# Shaping a minibinder against a Ralstonia DUF2247 protein

The target is a DUF2247 domain-containing protein from Ralstonia, possibly a single domain of it.

Target sequence: MIDHLFLKLSQRGQVDWGVILVGVSGIPRGEVLGAQFVRRFADDELSRLDVTDPVLGEVAELSLFEGEQLEDARKNVARICDLRSIDVERAKRKWRAVALEDLLSNVGGDPVYDLIALGEFWEDWGSATESPFVVQGVGNNLTPGDYYTERNLDETIKRHRDWLRGEFLELS

Starting binder, 84 residues: MESLYRELRRAFEQLIKFAYDNDDDDDDDEDNEKFLEMFEEFVELRERFKEAIEENGEEFENFNDDFLDSRYDFALELLEDRFQ

The two are predicted to dock like this:
Amino acid sequence: MIDHLFLKLSQRGQVDWGVILVGVSGIPRGEVLGAQFVRRFADDELSRLDVTDPVLGEVAELSLFEGEQLEDARKNVARICDLRSIDVERAKRKWRAVALEDLLSNVGGDPVYDLIALGEFWEDWGSATESPFVVQGVGNNLTPGDYYTERNLDETIKRHRDWLRGEFLELS
Amino acid sequence: MESLYRELRRAFEQLIKFAYDNDDDDDDDEDNEKFLEMFEEFVELRERFKEAIEENGEEFENFNDDFLDSRYDFALELLEDRFQ
């Protein structure tokens, strides 16, 4: 699961050390980014580093990471993020965006299951400014019978896709 | 309080999913017993949430009686449909 989302980020050219930090810390639903992805990113970064760069030691160590001593890897990535003033909250937004994209790609068209899954997504990842998710009966007069319908699902999916397009534009 | 809202929401959603999955009237006594347990849990959480609103009204202004009533009325309809 997490590896698939990482590949989406990689294909978009959006991976940085903040993305690595969030990945090795764990994203919602409990998976941790595989060591092979950390090593590959670190190895690529190492090839571009100035020998005087203060993160050289940490990056070199991460290029040898094999999944043992995960806490040491987290500390090294956190130090790199700190030294480079990397915006970790922006990295979390990147993970959230590809996770939402993946969720929207897998909706089955069942209003009950799909609307509940979207609600669980926003609970897991936290509210965004101007979130496209509407809670039944909060700020609206929809009954559950009006809320859990194909019409509302279609409108909700459209709002999420529009929101996501804007999110990827801002993150680029 | 955010935890209590989360519990209430999950209890309501679980009740709806259970009723939806068993829509075809193939339910047995064990399924009906499960539904009653889920219904009772939802009602208990709703009462606790209502009490929290009364004690902390300003924090919960978006969770008025209409919000609570519409969910309770819907849960009652599911109960009545199952046990008519």
């Amino acid at each position: 699961m997490i590896d698939h989302l990482f590949l989406k980020l990689s294909q978009r050219g959006q991976v940085d050390w903040g993305v690595i930090l969030v990945g090795v810390s764990g994203i919602p639903r409990g998976e941790v980014l595989g060591a092979q992805f950390v090593r590959r990113f670190a190895d690529d970064e190492l090839s571009r580093l100035d020998v005087t760069d203060p993160v050289l030691g940490e990056v070199a160590e991460l290029s040898l990471f094999e999944g043992e001593q995960l806490e040491d890897a987290r500390k090294n990535v956190a130090r790199i993020c700190d030294l480079r003033s990397i915006d970790v909250e922006r990295a979390k937004r990147k993970w959230r965006a590809v996770a939402l994209e993946d969720l929207l790609s897998n909706v089955g068209g069942d209003p009950v299951y799909d609307l509940i899954a979207l609600g669980e997504f926003w609970e897991d990842w936290g509210s965004a400014t101007e979130s496209p998710f509407v809670v039944q009966g909060v700020g609206n007069n929809l009954t559950p019978g009006d809320y859990y319908t194909e019409r509302n699902l279609d409108e909700t999916i459209k709002r999420h896709r529009d929101w996501l397009r804007g999110e990827f534009l801002e993150l680029s | 309080m955010e935890s209590l809202y989360r519990e209430l929401r999950r209890a309501f959603e679980q009740l709806i999913k259970f009723a939806y999955d068993n829509d075809d009237d193939d339910d047995d006594d064990e399924d009906n017993e499960k539904f009653l347990e889920m219904f009772e849990e939802f009602v208990e959480l709703r009462e606790r949430f209502k009490e929290a609103i009364e004690e902390n009204g300003e924090e919960f202004e978006n969770f008025n009686d209409d919000f609570l009533d519409s969910r309770y009325d819907f849960a009652l309809e599911l109960l009545e449909d199952r046990f008519q």

The site has two parts. A helical face presents V112, Y113, I116, E120 and E123, with D110 just before it. Beside it, a loop running from V135 to T143 leads into a helical stretch bearing P144 and G145, followed by Y148. The starting binder lays helix 1 mainly along the helical face, while helix 3 meets the target's loop and P144.

All structures and outcomes here come from computational predictions of the complex, not from measurements. Each round mutates the best design so far and is compared with it.

## The proline patch and the helical face

Round 1 makes F74->I in binder helix 3, and computed binding goes down sharply. The phenylalanine rests against target P144 and G145, whereas the isoleucine variant cannot be placed reliably on the target. Proline and glycine offer a shallow surface that a flat ring probably covers better than a short, branched chain.

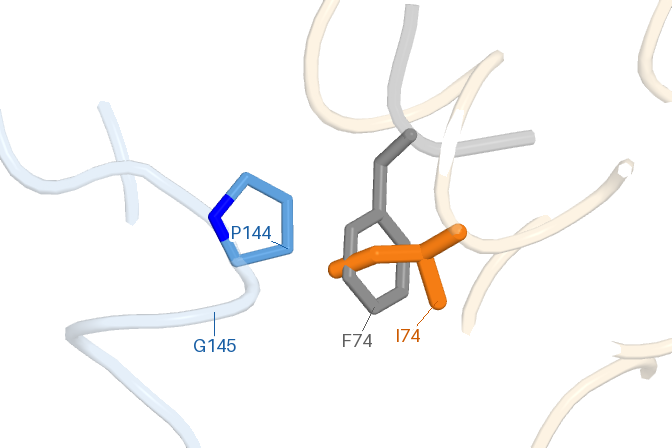
F74->I beside target P144 and G145, with the old side chain gray, the new one orange and target residues blue. These views use one predicted model apiece and draw its polar contacts as dashes; the discussion ignores those that don't recur across predictions.

In round 2, R9->Y in helix 1 leaves predicted binding about the same. A salt bridge to target E123 gives way to packing against V135, and several neighbouring contacts shift. The gains and losses may cancel, and the binder keeps R9.

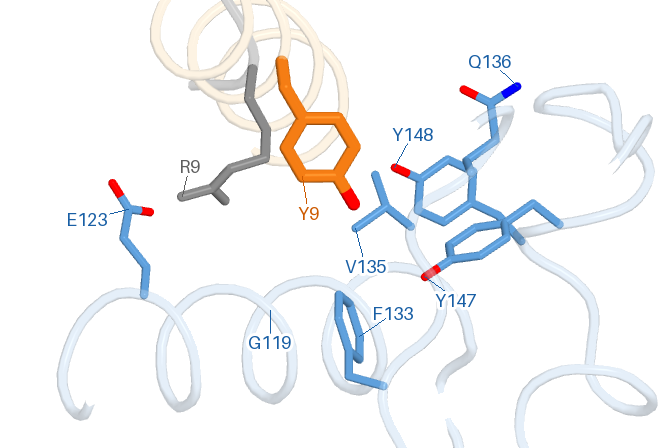
R9->Y with nearby target residues, including E123, V135 and Q136.

Round 3, K17->M in the same helix, also makes little difference to computed binding and is not retained. Methionine lies against target Y113 and I116 just as lysine does, suggesting that this contact depends more on lysine's carbon chain than on its charge.

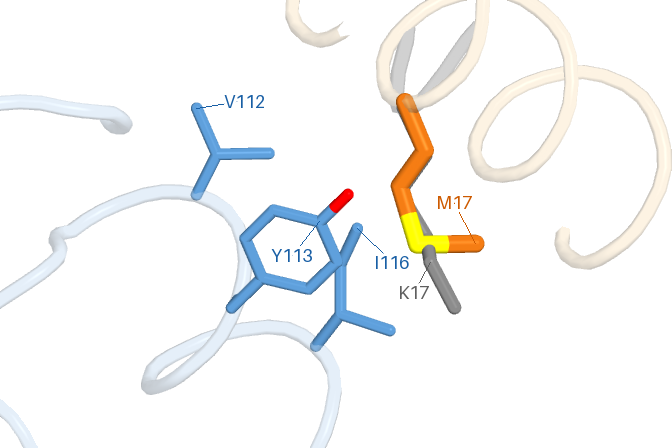
K17->M beside target V112, Y113 and I116.

With F74->M in round 4, the binder is predicted to bind more weakly. The ring that covers target P144 and G145 is gone, and no dependable binding arrangement emerges. Hydrophobic character alone seems insufficient here.

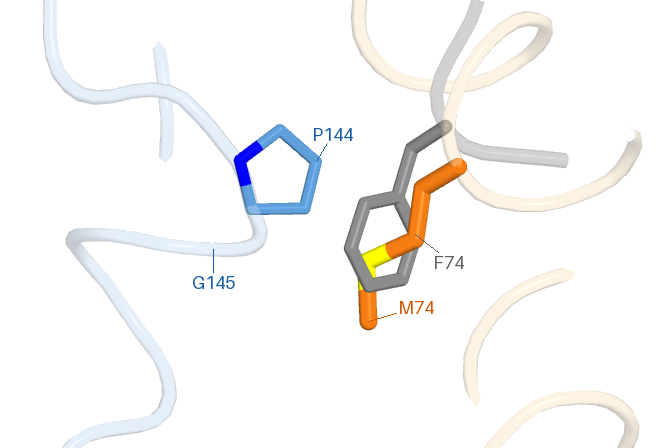
F74->M beside target P144 and G145.

Round 5 pairs E13->L in helix 1 with F74->Y, and computed binding falls. Leucine still touches target I116 and removes a negative charge near E120, while tyrosine still covers P144 and G145. Binder K17 loses its contact with target Y113, but the contacts offer no clear explanation, and neither mutation can be blamed alone.

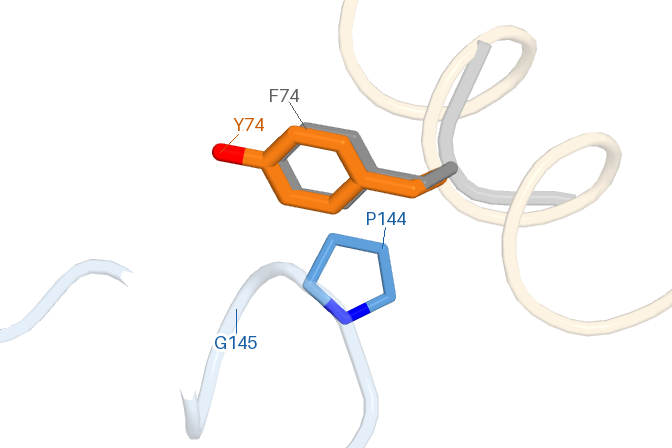
F74->Y beside target P144 and G145.

## The target loop and the polar contacts

Round 6 introduces Y5->L early in helix 1, with essentially no change in predicted binding. Tyrosine only grazes target V135 and leucine finds no consistent partner, so there appears to be little to lose. The starting design remains the best design so far.

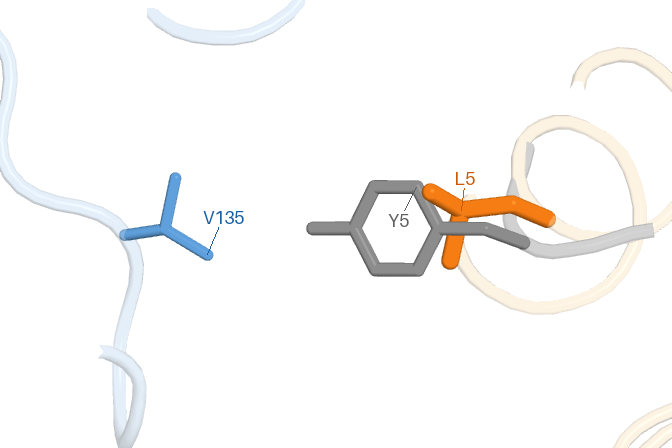
Y5->L near target V135.

In round 7, F67->I in helix 3 gives a design predicted to bind more tightly, and the mutation is carried forward. Both side chains sit against target G137 and V138, and binder F63 loses its contact with V138. The smaller isoleucine may fit this loop more comfortably, although its unchanged partners leave the reason uncertain.

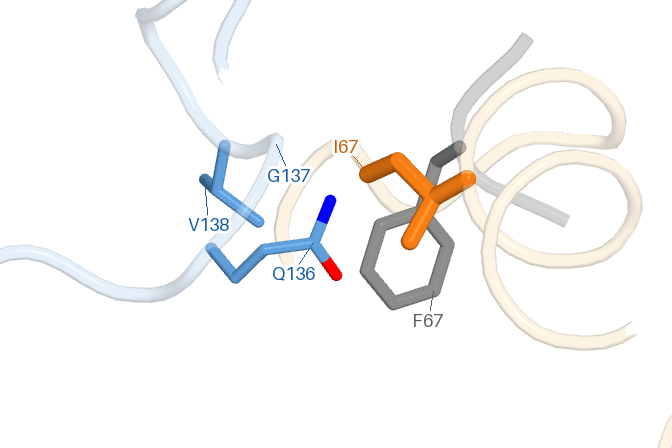
F67->I beside target Q136, G137 and V138.

Round 8 combines R9->E and D21->E in helix 1, and computed binding goes down. Binder position 9 gives up its salt bridge to target E123 without finding another steady partner. The longer E21 keeps the hydrogen bond to target Y113 but no longer packs against it. Either loss could contribute.

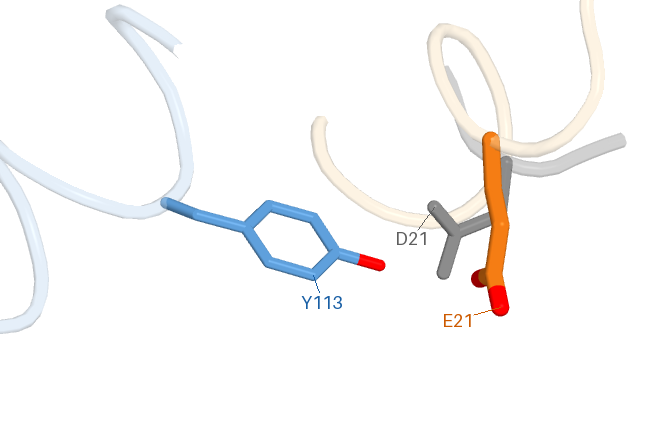
D21->E beside target Y113.

After E13->D in round 9, the binder is predicted to bind much more weakly, so E13 stays. Aspartate carries the same charge on a chain one carbon shorter. It preserves the contact with target I116 and even adds a hydrogen bond to Y148, so the contacts do not explain the drop.

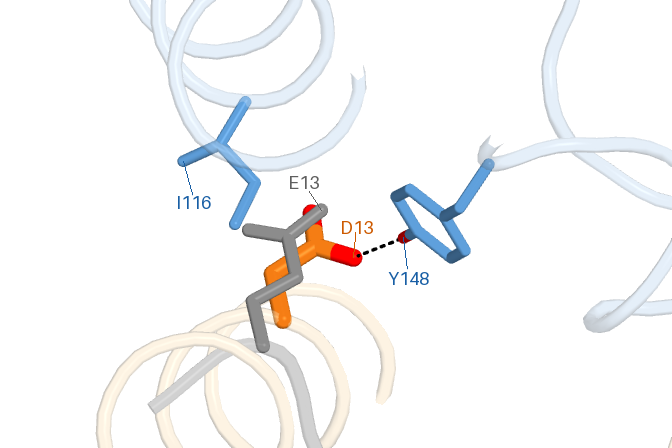
E13->D with target I116 and Y148.

## Helix 3 and the middle of helix 1

Round 10 makes I67->K and F74->L together, and computed binding drops steeply. The original residues cover target G137 and V138, and P144 and G145, respectively; the variant has no trustworthy placement. Putting a charge against a nonpolar patch and removing a ring are both plausible causes, which this round cannot separate.

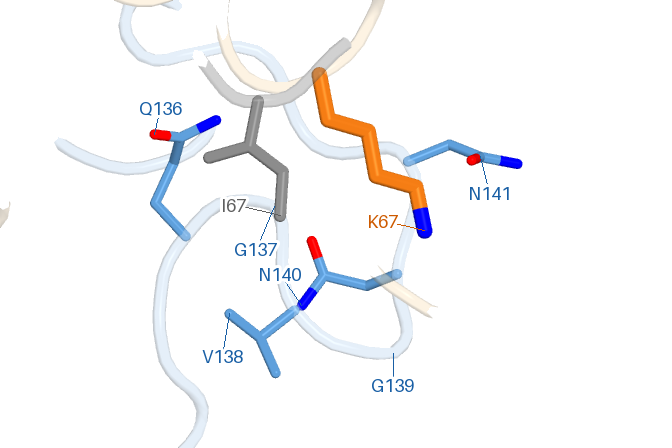
I67->K beside the target loop from Q136 to N141.

F74->V, in round 11, is likewise predicted to bind far more weakly. The model again fails to settle on a bound arrangement. Valine is probably too small to replace the ring over target P144 and G145, in keeping with the other nonaromatic substitutions.

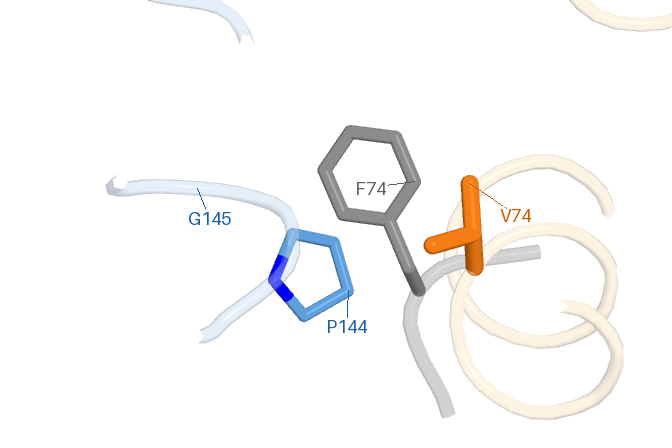
F74->V beside target P144 and G145.

Round 12 joins E13->V with R71->K in helix 3, and computed binding is greatly reduced. Beforehand, binder E13 touches target I116, and R71 hydrogen-bonds to target Q136, including its backbone. The variant's position is too uncertain for new contacts to be read. Lysine may fail to reproduce arginine's bonding geometry, or valine may sit poorly in the helix.

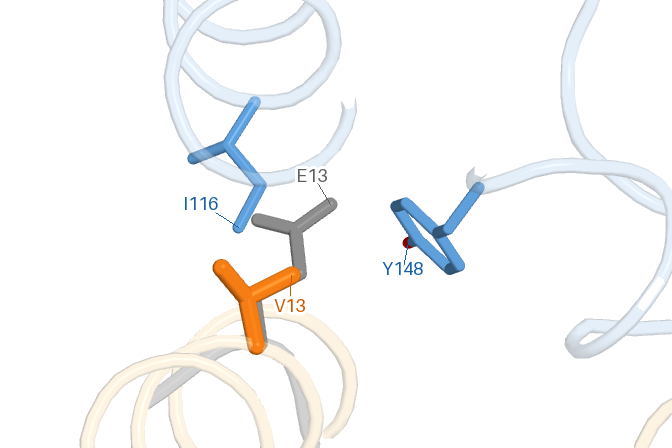
E13->V, laid onto the earlier design's pose, with target I116 and Y148.

## The two ends of the helical face

Round 13 makes R9->E alone; predicted binding holds roughly steady, and the mutation is not kept. The salt bridge to target E123 becomes a pairing of like charges at little apparent cost, perhaps because binder R6 and R10 also engage E123. This suggests that the decline in round 8 comes from D21->E or from the combination.

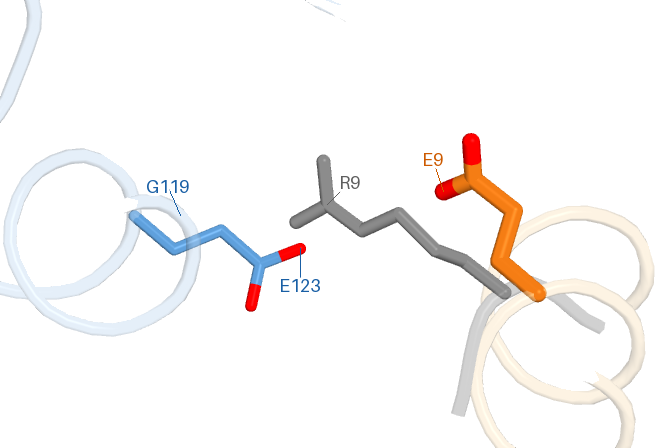
R9->E near target G119 and E123.

In round 14, Y20->H toward the end of helix 1 raises computed binding and joins I67 in the best design so far. Histidine preserves tyrosine's packing against target D110, V112 and Y113. It also hydrogen-bonds to D110, as tyrosine does in the starting design but not after round 7. The smaller ring may position its donor better, though binder F63 also regains contact with target V138.

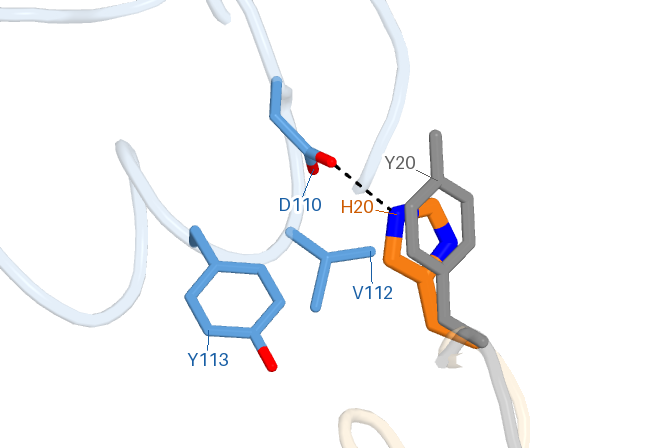
Y20->H with target D110, V112 and Y113.

## The surface around Q136 and Y148

Round 15 combines E13->D with R71->F, and the design is predicted to bind more tightly, so both are carried forward. D13 keeps the contact with target I116 and adds a hydrogen bond to Y148. F71 replaces arginine's hydrogen bonds to target Q136 with packing against Q136 and P144, while binder Y5 and R9 now hydrogen-bond to Q136. Binder R6 loses its salt bridge to target E123, and F63 and I67 lose contact with target V138.

Since E13->D alone is strongly unfavourable in round 9, its effect appears to depend on its surroundings, which now include both H20 and F71. R71->F is not tested alone and cannot take sole credit.

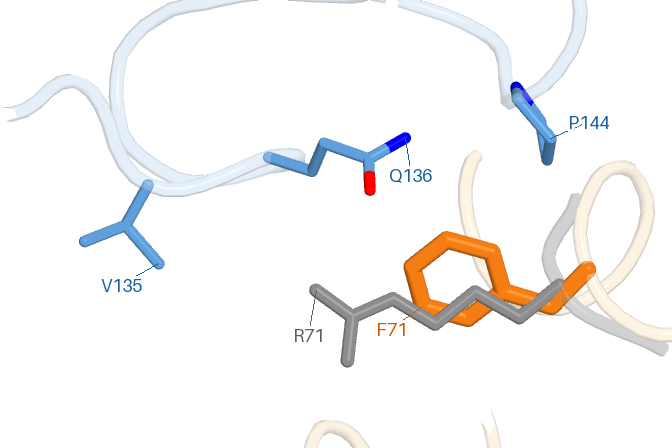
R71->F with target V135, Q136 and P144.

Round 16 makes F71->M, which leaves computed binding about level and is not adopted. Methionine only brushes target P144, where the ring packs against both Q136 and P144, and binder R9 loses its hydrogen bond to Q136. New contacts from binder Y5, Q14 and N64 to target V138, E120 and G137, respectively, may compensate.

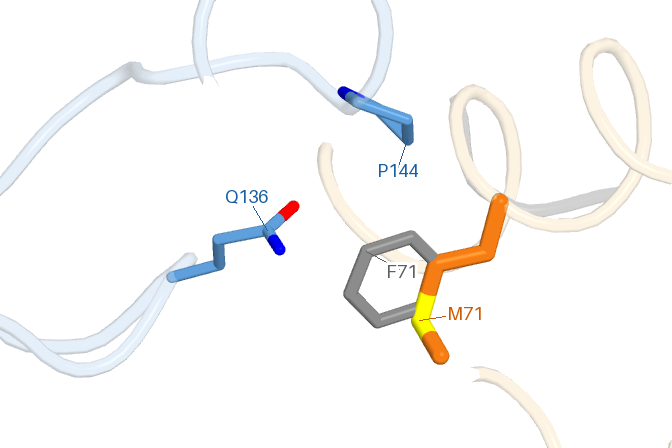
F71->M beside target Q136 and P144.

## The interface as a whole

The overall best design comes from round 15 and carries E13->D, Y20->H, F67->I and R71->F. It is predicted to bind much more tightly than the starting design, with a confidently modelled interface.

Final sequence: MESLYRELRRAFDQLIKFAHDNDDDDDDDEDNEKFLEMFEEFVELRERFKEAIEENGEEFENFNDDILDSFYDFALELLEDRFQ

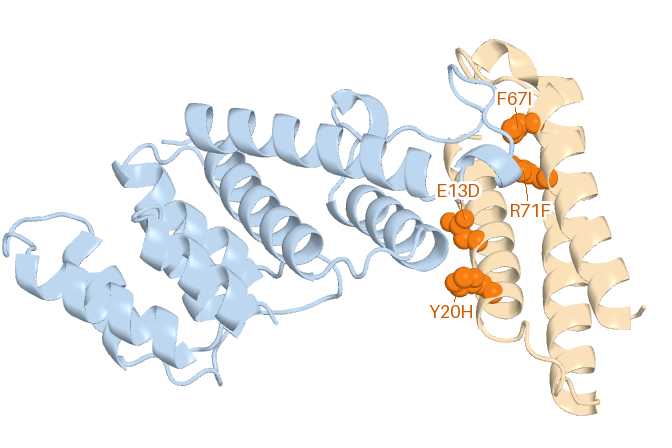
The whole final complex, with the target pale blue, the binder pale orange and side chains that differ from the start as orange spheres.

Along the target's helical face, the predictions favour packing flanked by hydrogen bonds. Binder I16 and the carbon chain of K17 cover target V112, Y113 and I116. Histidine at position 20 bonds to target D110, and aspartate at 21 to Y113. Binder R10 pairs with target E123, while positions 5, 9 and 17 tolerate the single substitutions tried.

Across the loop and proline patch, the predictions favour a compact hydrophobic residue at binder position 67 and phenylalanine at 74, with binder N62 and N64 making backbone hydrogen bonds to target G139 and G137. Aspartate at 13 is favoured in a design that also has H20 and a nonpolar residue, phenylalanine or methionine, at 71. The predictions argue against shortening E13 in isolation and, less certainly, against lysine at 67 or glutamate at 21. Most consistently, they disfavour replacing the ring at position 74 with an aliphatic side chain.